Mutational analysis of an antibody Fv against a Klebsiella cupin protein

A protein surface crowded with charges poses a problem of compensation: each charged group that a binder covers gives up water and needs a new partner in return. The site studied here, on a cupin domain-containing protein from Klebsiella, was rich in glutamate, with arginine, proline and a few other residues interspersed along its strands and loops. The binder was an antibody Fv. All structures and outcomes below were computed predictions, and none was measured in a laboratory.

Target sequence: GARPTGGAPQVAGAMIYGEPQDAFTCGLFSSTEGSFTMTYPFTEHATVLEGEVELTVAGGEPQRFAPGDSWFVKQGTEVEWKILTPRFVKHYLANVETR

Starting Fv: VH: QVQLVQSGAEVKKPGASVKVSCKAFGYTFINYRMHWVRQAPGQGLEWVGWISPLFGYIRYAQKFQGRVTMTRDTSISTAYMELSRLRSDDTAVYYCARENRRHGDALDSWGQGTMVTVSS VL: DIQMTQSPSSVSASVGDRVTIACQASQYIYSFLNWYQQRPGKAPQLLIYKASTLQSGVPSRFSGSGSGTDFTLTINSLQPEDFATYYCQQSRDIRFTFGGGTKLEIK

In silico complex, binder last:
């Protein structure tokens, strides 16, 4: 889970493949302006479709992403999200490693 | 060959408005924020704000909030800055400048500047 | 907003000298600090980005250093074309701010 750290971001999702609890999923995620922190429960590749976001991996420098930019974040990584625009949308592919 | 070409010099009276244009060449206009920075005669650089052209998101410096409007026309790759209720201390050269996210969000290309003179 | 304090406001130096310009941020900005050169009558030009990376075409006599709040621009072996005003600028915040500038003059 995500934990808000600033503002009152309103989040939403739309699944393209799979259900939220599945190990392998793909979909859309949207948020309004605000910030939150999460420890990633899955490995994710994502591409920004609208708006801008700043991601800070624990111990690292902030990185900013705009439409067309992508990231790859491994399961277990702690990341702070800061949505920099009134609206943000990404497409993602996510996978939970199983034993 | 990134190039930013601004509209010509303007002379205005106090209380009027001015709209400066900045036409972009040599890159995909919608992929980069456009900033406006001004410089009064003999003074330093002062940031005015930015527009993100794809969806039109904006941020203004606090001192200009309520007096500045930044817009764009993506069909002609042109950004605009309008400053209203002009005062004599708004006399300055106004520059547009492109933000490059891959270069530390630095302003890597600048227009030639537009002189705006406000006098009675 | 993040305040940028630049010093000195002016410096006189001779060709061949080493010149150092300081820039201090009022808040922690990591390495989100950029330097610009502005020659008289011209628009500013990007010189260094992300504190220490030279923009393409910038001579190696220019260098930048620092992180956090304290940053330095150094010109090794000053050349005649280096007479200009130099500005630091933070890009850490969504709202940018510039230092007050340092005018470099030849003796």
């Amino acid at each position: 889970g995500a934990r808000p750290t600033g503002g009152a971001p309103q989040v939403a999702g739309a699944m393209i493949y799979g259900e939220p609890q599945d190990a392998f999923t793909c979909g859309l995620f949207s948020s309004t302006e605000g910030s939150f922190t999460m420890t990633y429960p899955f490995t994710e590749h994502a591409t920004v479709l609208e708006g801008e976001v700043e991601l800070t991996v624990a111990g690292g420098e902030p990185q900013r992403f705009a439409p067309g930019d992508s990231w790859f974040v491994k399961q277990g990584t702690e990341v702070e999200w800061k949505i920099l625009t009134p609206r943000f949308v990404k497409h993602y592919l996510a996978n939970v490693e199983t034993r | 060959q990134v190039q930013l070409v601004q509209s010509g010099a303007e002379v205005k009276k106090p209380g009027a408005s001015v709209k400066v244009s900045c036409k972009a060449f040599g890159y995909t206009f919608i992929n980069y924020r456009m900033h406006w920075v001004r410089q009064a005669p003999g003074q330093g650089l002062e940031w005015v704000g930015w527009i993100s052209p794809l969806f039109g998101y904006i941020r203004y410096a606090q001192k200009f909030q309520g007096r500045v409007t930044m817009t764009r026309d993506t069909s002609i790759s042109t950004a605009y800055m309008e400053l209203s209720r002009l005062r004599s201390d708004d006399t300055a050269v106004y520059y547009c400048a492109r933000e490059n996210r891959r270069h530390g969000d630095a302003l890597d290309s600048w227009g030639q500047g537009t002189m705006v003179t406000v006098s009675s | 907003d993040i305040q940028m304090t630049q010093s000195p406001s002016s410096v006189s130096a001779s060709v061949g000298d080493r010149v150092t310009i300081a820039c201090q941020a009022s808040q922690y900005i990591y390495s989100f600090l950029n330097w610009y050169q502005q020659r008289p009558g011209k628009a500013p030009q990007l010189l260094i980005y992300k504190a220490s990376t030279l923009q393409s075409g910038v001579p190696s006599r220019f260098s930048g250093s620092g992180s956090g709040t304290d940053f330095t621009l150094t010109i090794n072996s000053l050349q005649p074309e280096d007479f200009a005003t130099y500005y630091c600028q933070q890009s850490r915040d969504i709202r940018f701010t510039f230092g007050g500038g340092t005018k470099l003059e030849i003796k």

Binder residues carry the prefix H: or L: for the heavy or light chain, and target residues carry none. Numbering is sequential along each chain. Every mutant was made from, and compared with, the best design so far, called the template.

(1) The H:F55Y/L:R92Q mutant was predicted to lose much of its affinity. In the starting design, H:F55 of CDR-H2 lay against E50, while L:R92 of CDR-L3 formed a salt bridge with E54, rested on P62 and hydrogen-bonded through its backbone to R64. The mutant could not be placed reliably on the target. Glutamine lacks the charge for a salt bridge, a plausible cost, although the added hydroxyl at H:55 may also have contributed.

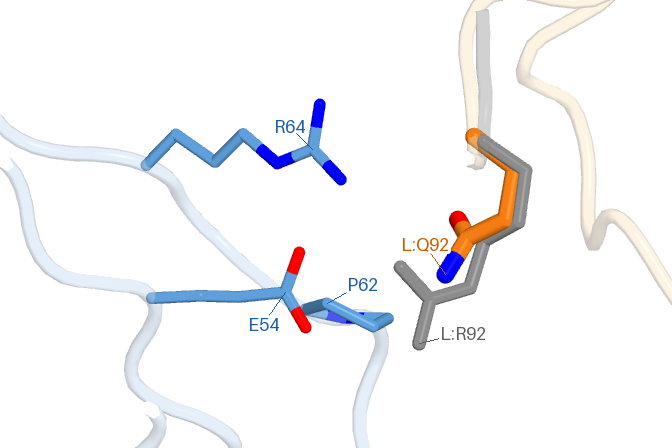
L:R92Q overlaid on the template's pose near E54, P62 and R64, with the old side chain in gray, the new one in orange and target residues in blue. In every panel, a dashed line is a polar contact in that particular model; a bond that most other predictions lack is treated as absent in the text.

(2) Introducing H:R102G and H:D105Y, both in CDR-H3, greatly raised predicted binding. H:R102 had only grazed D69, and the glycine made no lasting contact. H:D105 had formed a salt bridge with R64; the tyrosine instead lay against that arginine and hydrogen-bonded to its backbone. New packing appeared between H:F55 and P67, H:Y57 and G51, and L:I94 and R64, while H:R101 left A66 and L:S31 lost its hydrogen bond to E61. A closer overall fit may explain the gain, but neither mutation was tested alone. This mutant became the template.

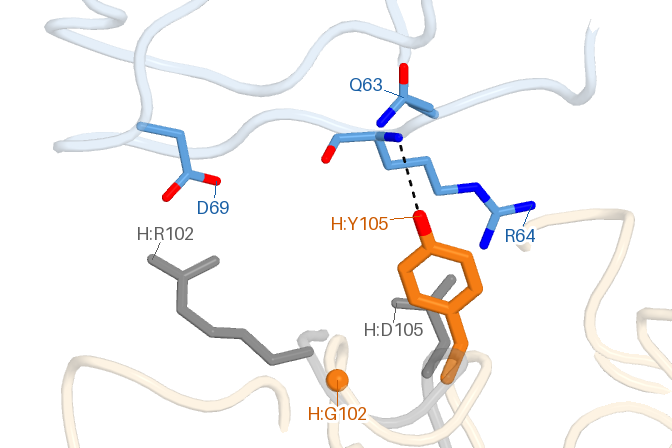
H:D105Y and H:R102G with target residues Q63, R64 and D69.

(3) For the modelled complex, H:R59I with L:R92F was a strongly affinity-reducing change. H:R59 of CDR-H2 had paired with E33 and hydrogen-bonded to the backbone of the target's L84, and L:R92 had paired with E54. No dependable binding geometry emerged. Two hydrophobic replacements presumably left both glutamates without their counter-charges.

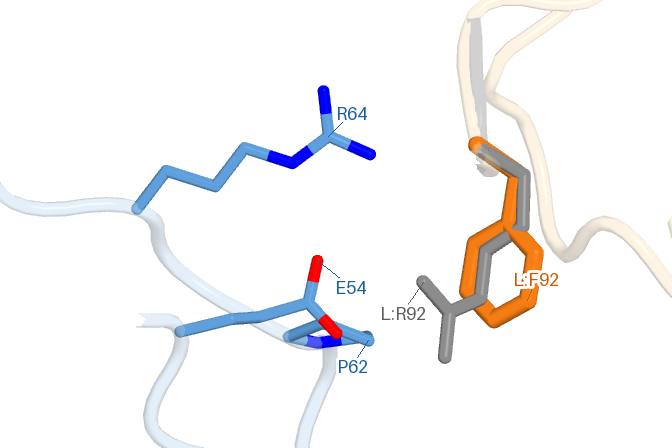
L:R92F superimposed on the template's pose, beside E54, P62 and R64.

(4) The computed verdict on H:Y105E with L:S31N was severely detrimental. L:S31 of CDR-L1 had only brushed E61, whereas H:Y105 had both packed against and hydrogen-bonded to R64. The mutant's placement was uncertain. Glutamate could in principle pair with R64, but it lacks the broad face of a ring, which may have mattered more.

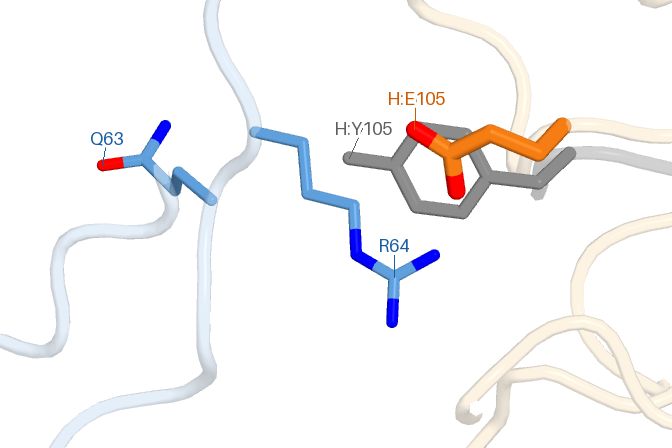
H:Y105E with target residues Q63 and R64.

(5) Together, H:F55Y and L:I94P sharply weakened predicted binding. H:F55 had touched E50 and P67, and L:I94 of CDR-L3 had touched R64 and L84. New contacts could not be assigned with confidence. Proline may have shortened the hydrophobic reach or distorted the loop, though H:F55Y again shared the suspicion.

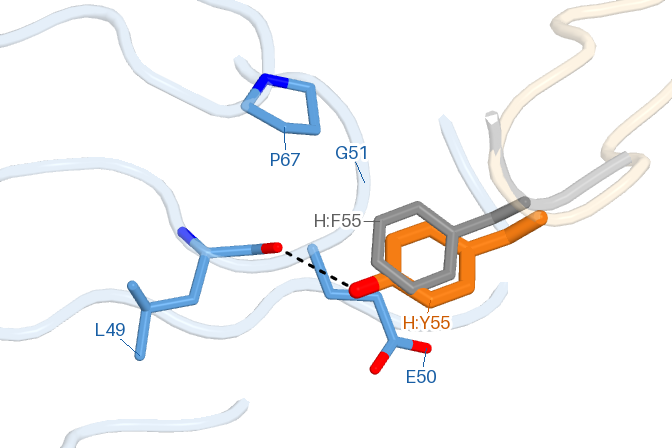
H:F55Y with target residues L49, E50, G51 and P67.

(6) The H:Y105L/L:Y30F mutant was expected to lose a great deal of affinity. Leucine removed the ring and hydroxyl that H:105 had presented to R64. Phenylalanine removed only the hydroxyl of L:Y30, a CDR-L1 residue lying over E61 and P62. The first was the larger chemical change, but with no trustworthy complex and no single mutants, the loss could not be apportioned.

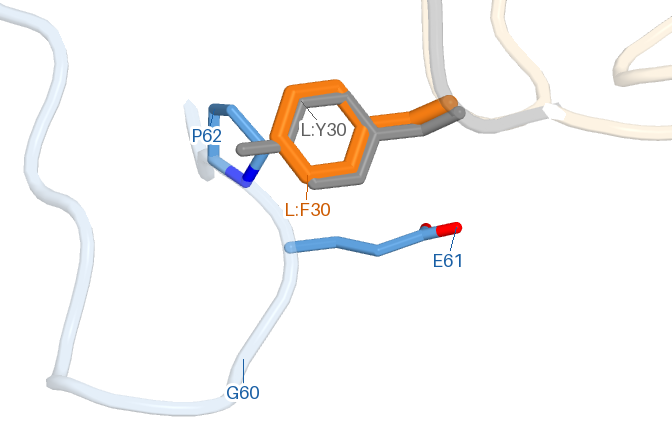
L:Y30F with target residues G60, E61 and P62.

(7) Introducing L:S91Y and L:R92E lowered predicted binding drastically. Both CDR-L3 residues had hydrogen-bonded to R64 through their backbones, and the mutant found no well-defined position. A glutamate at L:92 would probably repel E54, the arginine's former partner, and a bulky neighbour might displace the backbone from R64.

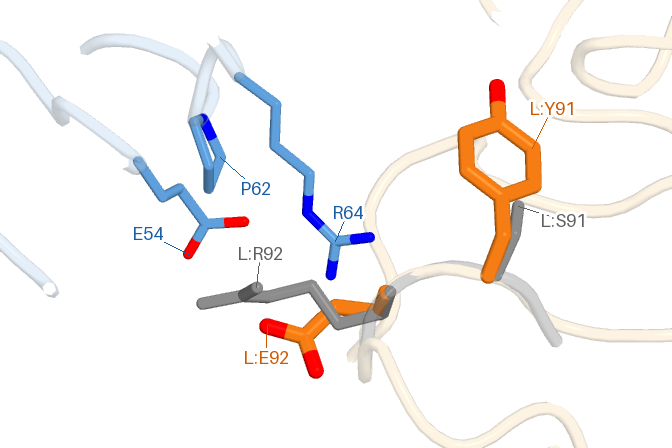
L:R92E and L:S91Y with target residues E54, P62 and R64.

(8) In the computed complex, H:F55Y with H:Y57W was a strongly affinity-reducing change. H:Y55 stayed against E50 and gained a hydrogen bond to the backbone of the target's L49, but left P67. H:W57 preserved the tyrosine's packing against E50, G51, T85 and P86, without its hydrogen bond to E50. The bond between H:S52 and E52 also disappeared. Larger aromatic side chains and one new hydrogen bond apparently did not repay the disruption of the existing CDR-H2 contacts.

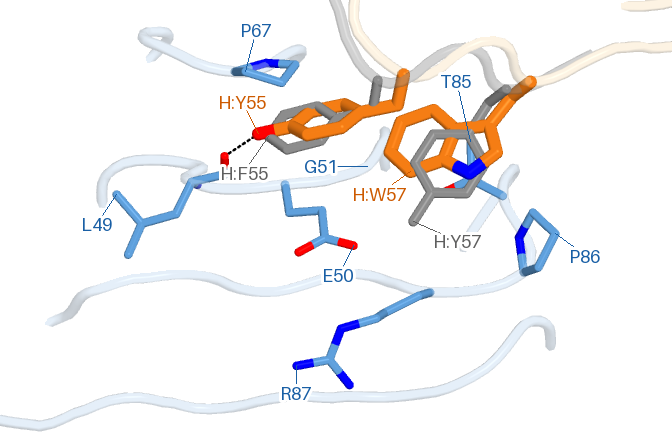
H:Y57W and H:F55Y with target residues L49, E50, G51, P67, T85, P86 and R87.

(9) The prediction for H:R59H with L:S91F was highly detrimental. Histidine is shorter than arginine and mostly neutral, so it was unlikely to maintain the links to E33 and L84. Phenylalanine, like tyrosine earlier, may have crowded the place where the L:S91 backbone met R64. Both explanations remained inferences, since the binding mode was unresolved.

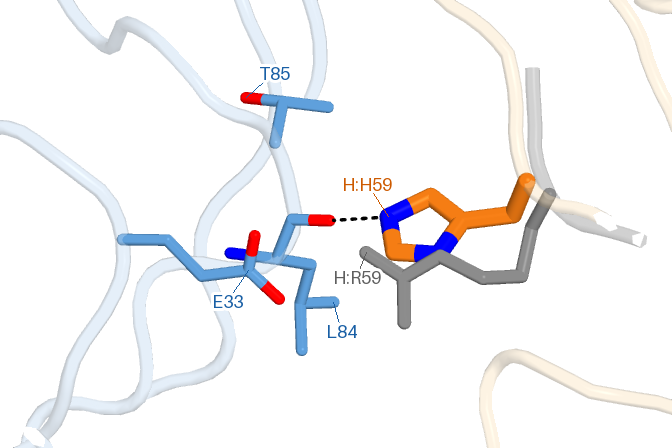
H:R59H with target residues E33, L84 and T85.

(10) H:I30T in CDR-H1 and L:F96V in CDR-L3 together strengthened predicted binding. Neither position made steady contact with the target before or after, so direct contacts did not explain the result. Elsewhere, H:E99 of CDR-H3 gained a salt bridge with R64, and the positive charge of L:R92 no longer lay close to that same arginine. An indirect adjustment of the loops may thus have improved the electrostatic surroundings of R64. Both mutations were carried forward in the new template.

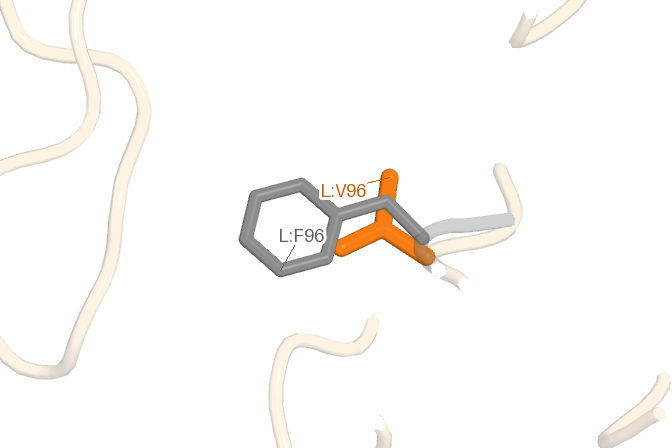
L:F96V, with no target residue near enough to be drawn.

(11) The H:Y105P/L:R92Y mutant suffered a large loss of predicted affinity. Proline could not reproduce the tyrosine's side-chain contacts with R64 and would constrain CDR-H3, while tyrosine at L:92 offered E54 no charge. No convincing complex was obtained, and either mutation could have been responsible.

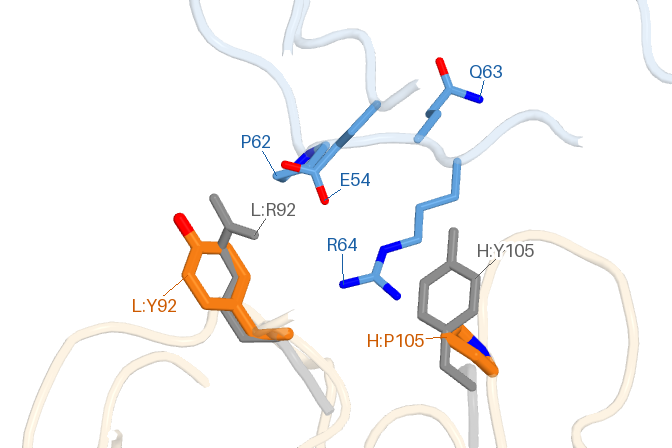
L:R92Y and H:Y105P with target residues E54, P62, Q63 and R64.

(12) Introducing H:Y57H and H:Y105F greatly lowered modelled binding. Histidine still touched T85 and P86 but lost E50 and G51. Phenylalanine remained against R64 without the hydrogen bond to its backbone, and the H:E99 salt bridge vanished too. The result suggested that a ring alone was insufficient at one or both positions.

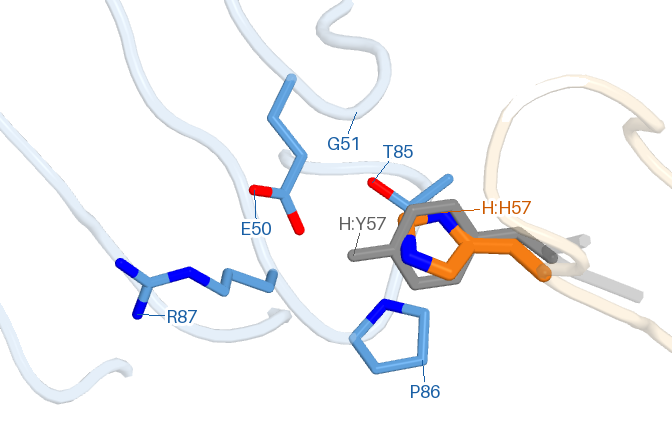
H:Y57H with target residues E50, G51, T85, P86 and R87.

(13) For the predicted complex, H:R33E with H:E99S was a steeply affinity-reducing change. H:R33 of CDR-H1 had formed a salt bridge with E52 while sitting near the like charge of R64. Reversing its charge relieved that proximity but set one carboxylate beside another at E52. Serine at H:99 gave up the bridge to R64, and L:R92 now lay near the positive K82. Poorer charge pairing was the likely cause.

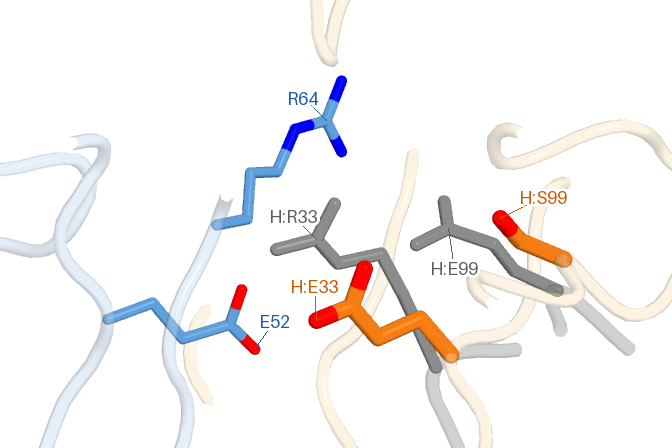
H:R33E and H:E99S with target residues E52 and R64.

(14) The computed verdict on L:Y30T with L:I94W was very detrimental. The original residues had covered E61 and P62, and R64 and L84, respectively. Threonine may have been too small for the first patch, or tryptophan too large for the second, but the mutant's orientation was too uncertain to tell.

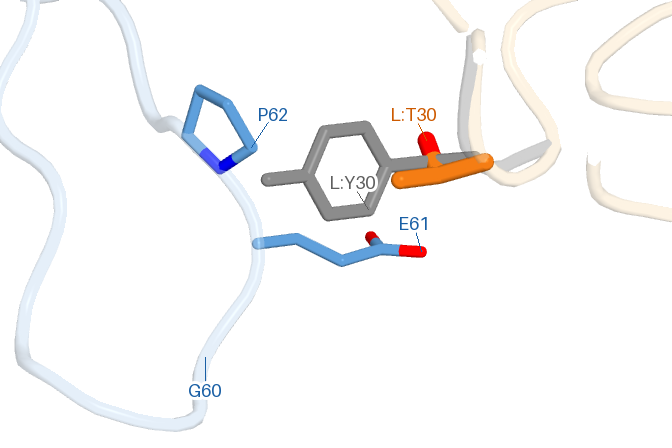
L:Y30T laid over the template's pose, beside G60, E61 and P62.

(15) H:S52K and H:R101Y together greatly weakened predicted binding. In the template, H:S52 of CDR-H2 hydrogen-bonded to E52, and H:R101 of CDR-H3 formed a salt bridge with D69. The mutant yielded no reliable arrangement. Although lysine complements E52 in charge, it may not have fitted a serine's space, and tyrosine could not retain the ion pair with D69.

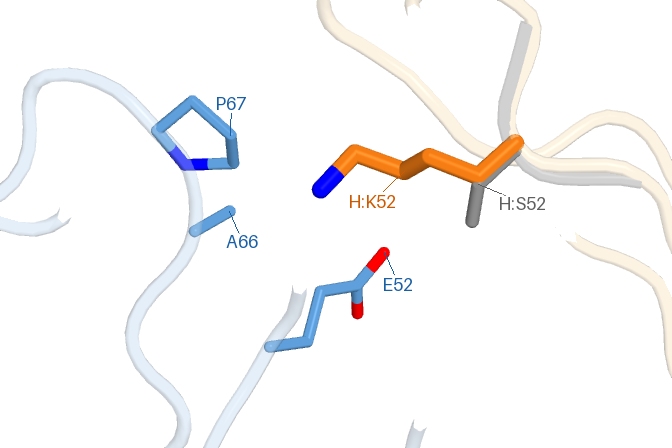
H:S52K overlaid on the template's pose, beside E52, A66 and P67.

The best design was mutant 10, which carried H:I30T, H:R102G, H:D105Y and L:F96V. It was predicted to bind far better than the starting Fv, and its interface was modelled with moderate confidence.

Final Fv: VH: QVQLVQSGAEVKKPGASVKVSCKAFGYTFTNYRMHWVRQAPGQGLEWVGWISPLFGYIRYAQKFQGRVTMTRDTSISTAYMELSRLRSDDTAVYYCARENRGHGYALDSWGQGTMVTVSS VL: DIQMTQSPSSVSASVGDRVTIACQASQYIYSFLNWYQQRPGKAPQLLIYKASTLQSGVPSRFSGSGSGTDFTLTINSLQPEDFATYYCQQSRDIRVTFGGGTKLEIK

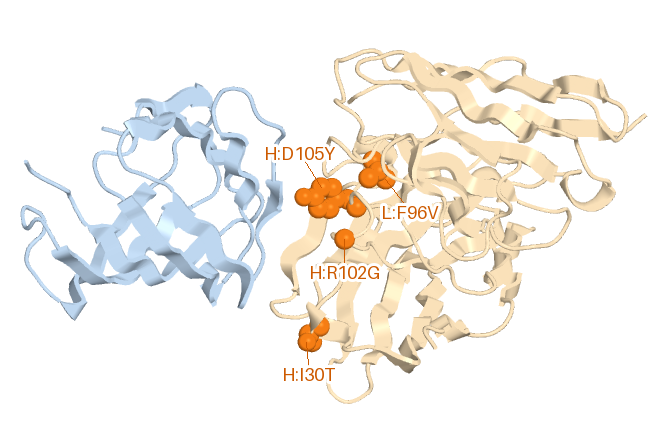
The final complex, with the target in pale blue, the binder in pale orange and side chains that differ from the start as orange spheres.

Because mutations came in pairs, preferences at single positions remained inferences. The predictions favored a binder that surrounded R64, with tyrosine at H:105 for packing and a hydrogen bond, a carboxylate at H:99, isoleucine at L:94, and backbone hydrogen bonds from L:S91 and L:R92. Around this centre they favored positive partners for the target's acids: H:R33 for E52, H:R59 for E33, H:R101 for D69 and L:R92 for E54. L:K50 paired with E61 but was never varied. Aromatic residues completed the interface, with H:F55 and the hydrogen-bonding H:Y57 at E50, and L:Y30 and the untested L:F32 over P62. Smaller residues at H:30, H:102 and L:96 accompanied the gains without steadily touching the target.

The predictions disfavored neutralizing or reversing the paired arginines, replacing the interface tyrosines even conservatively, adding a hydroxyl at H:55, enlarging the serines at H:52 and L:91, and placing proline or tryptophan at L:94.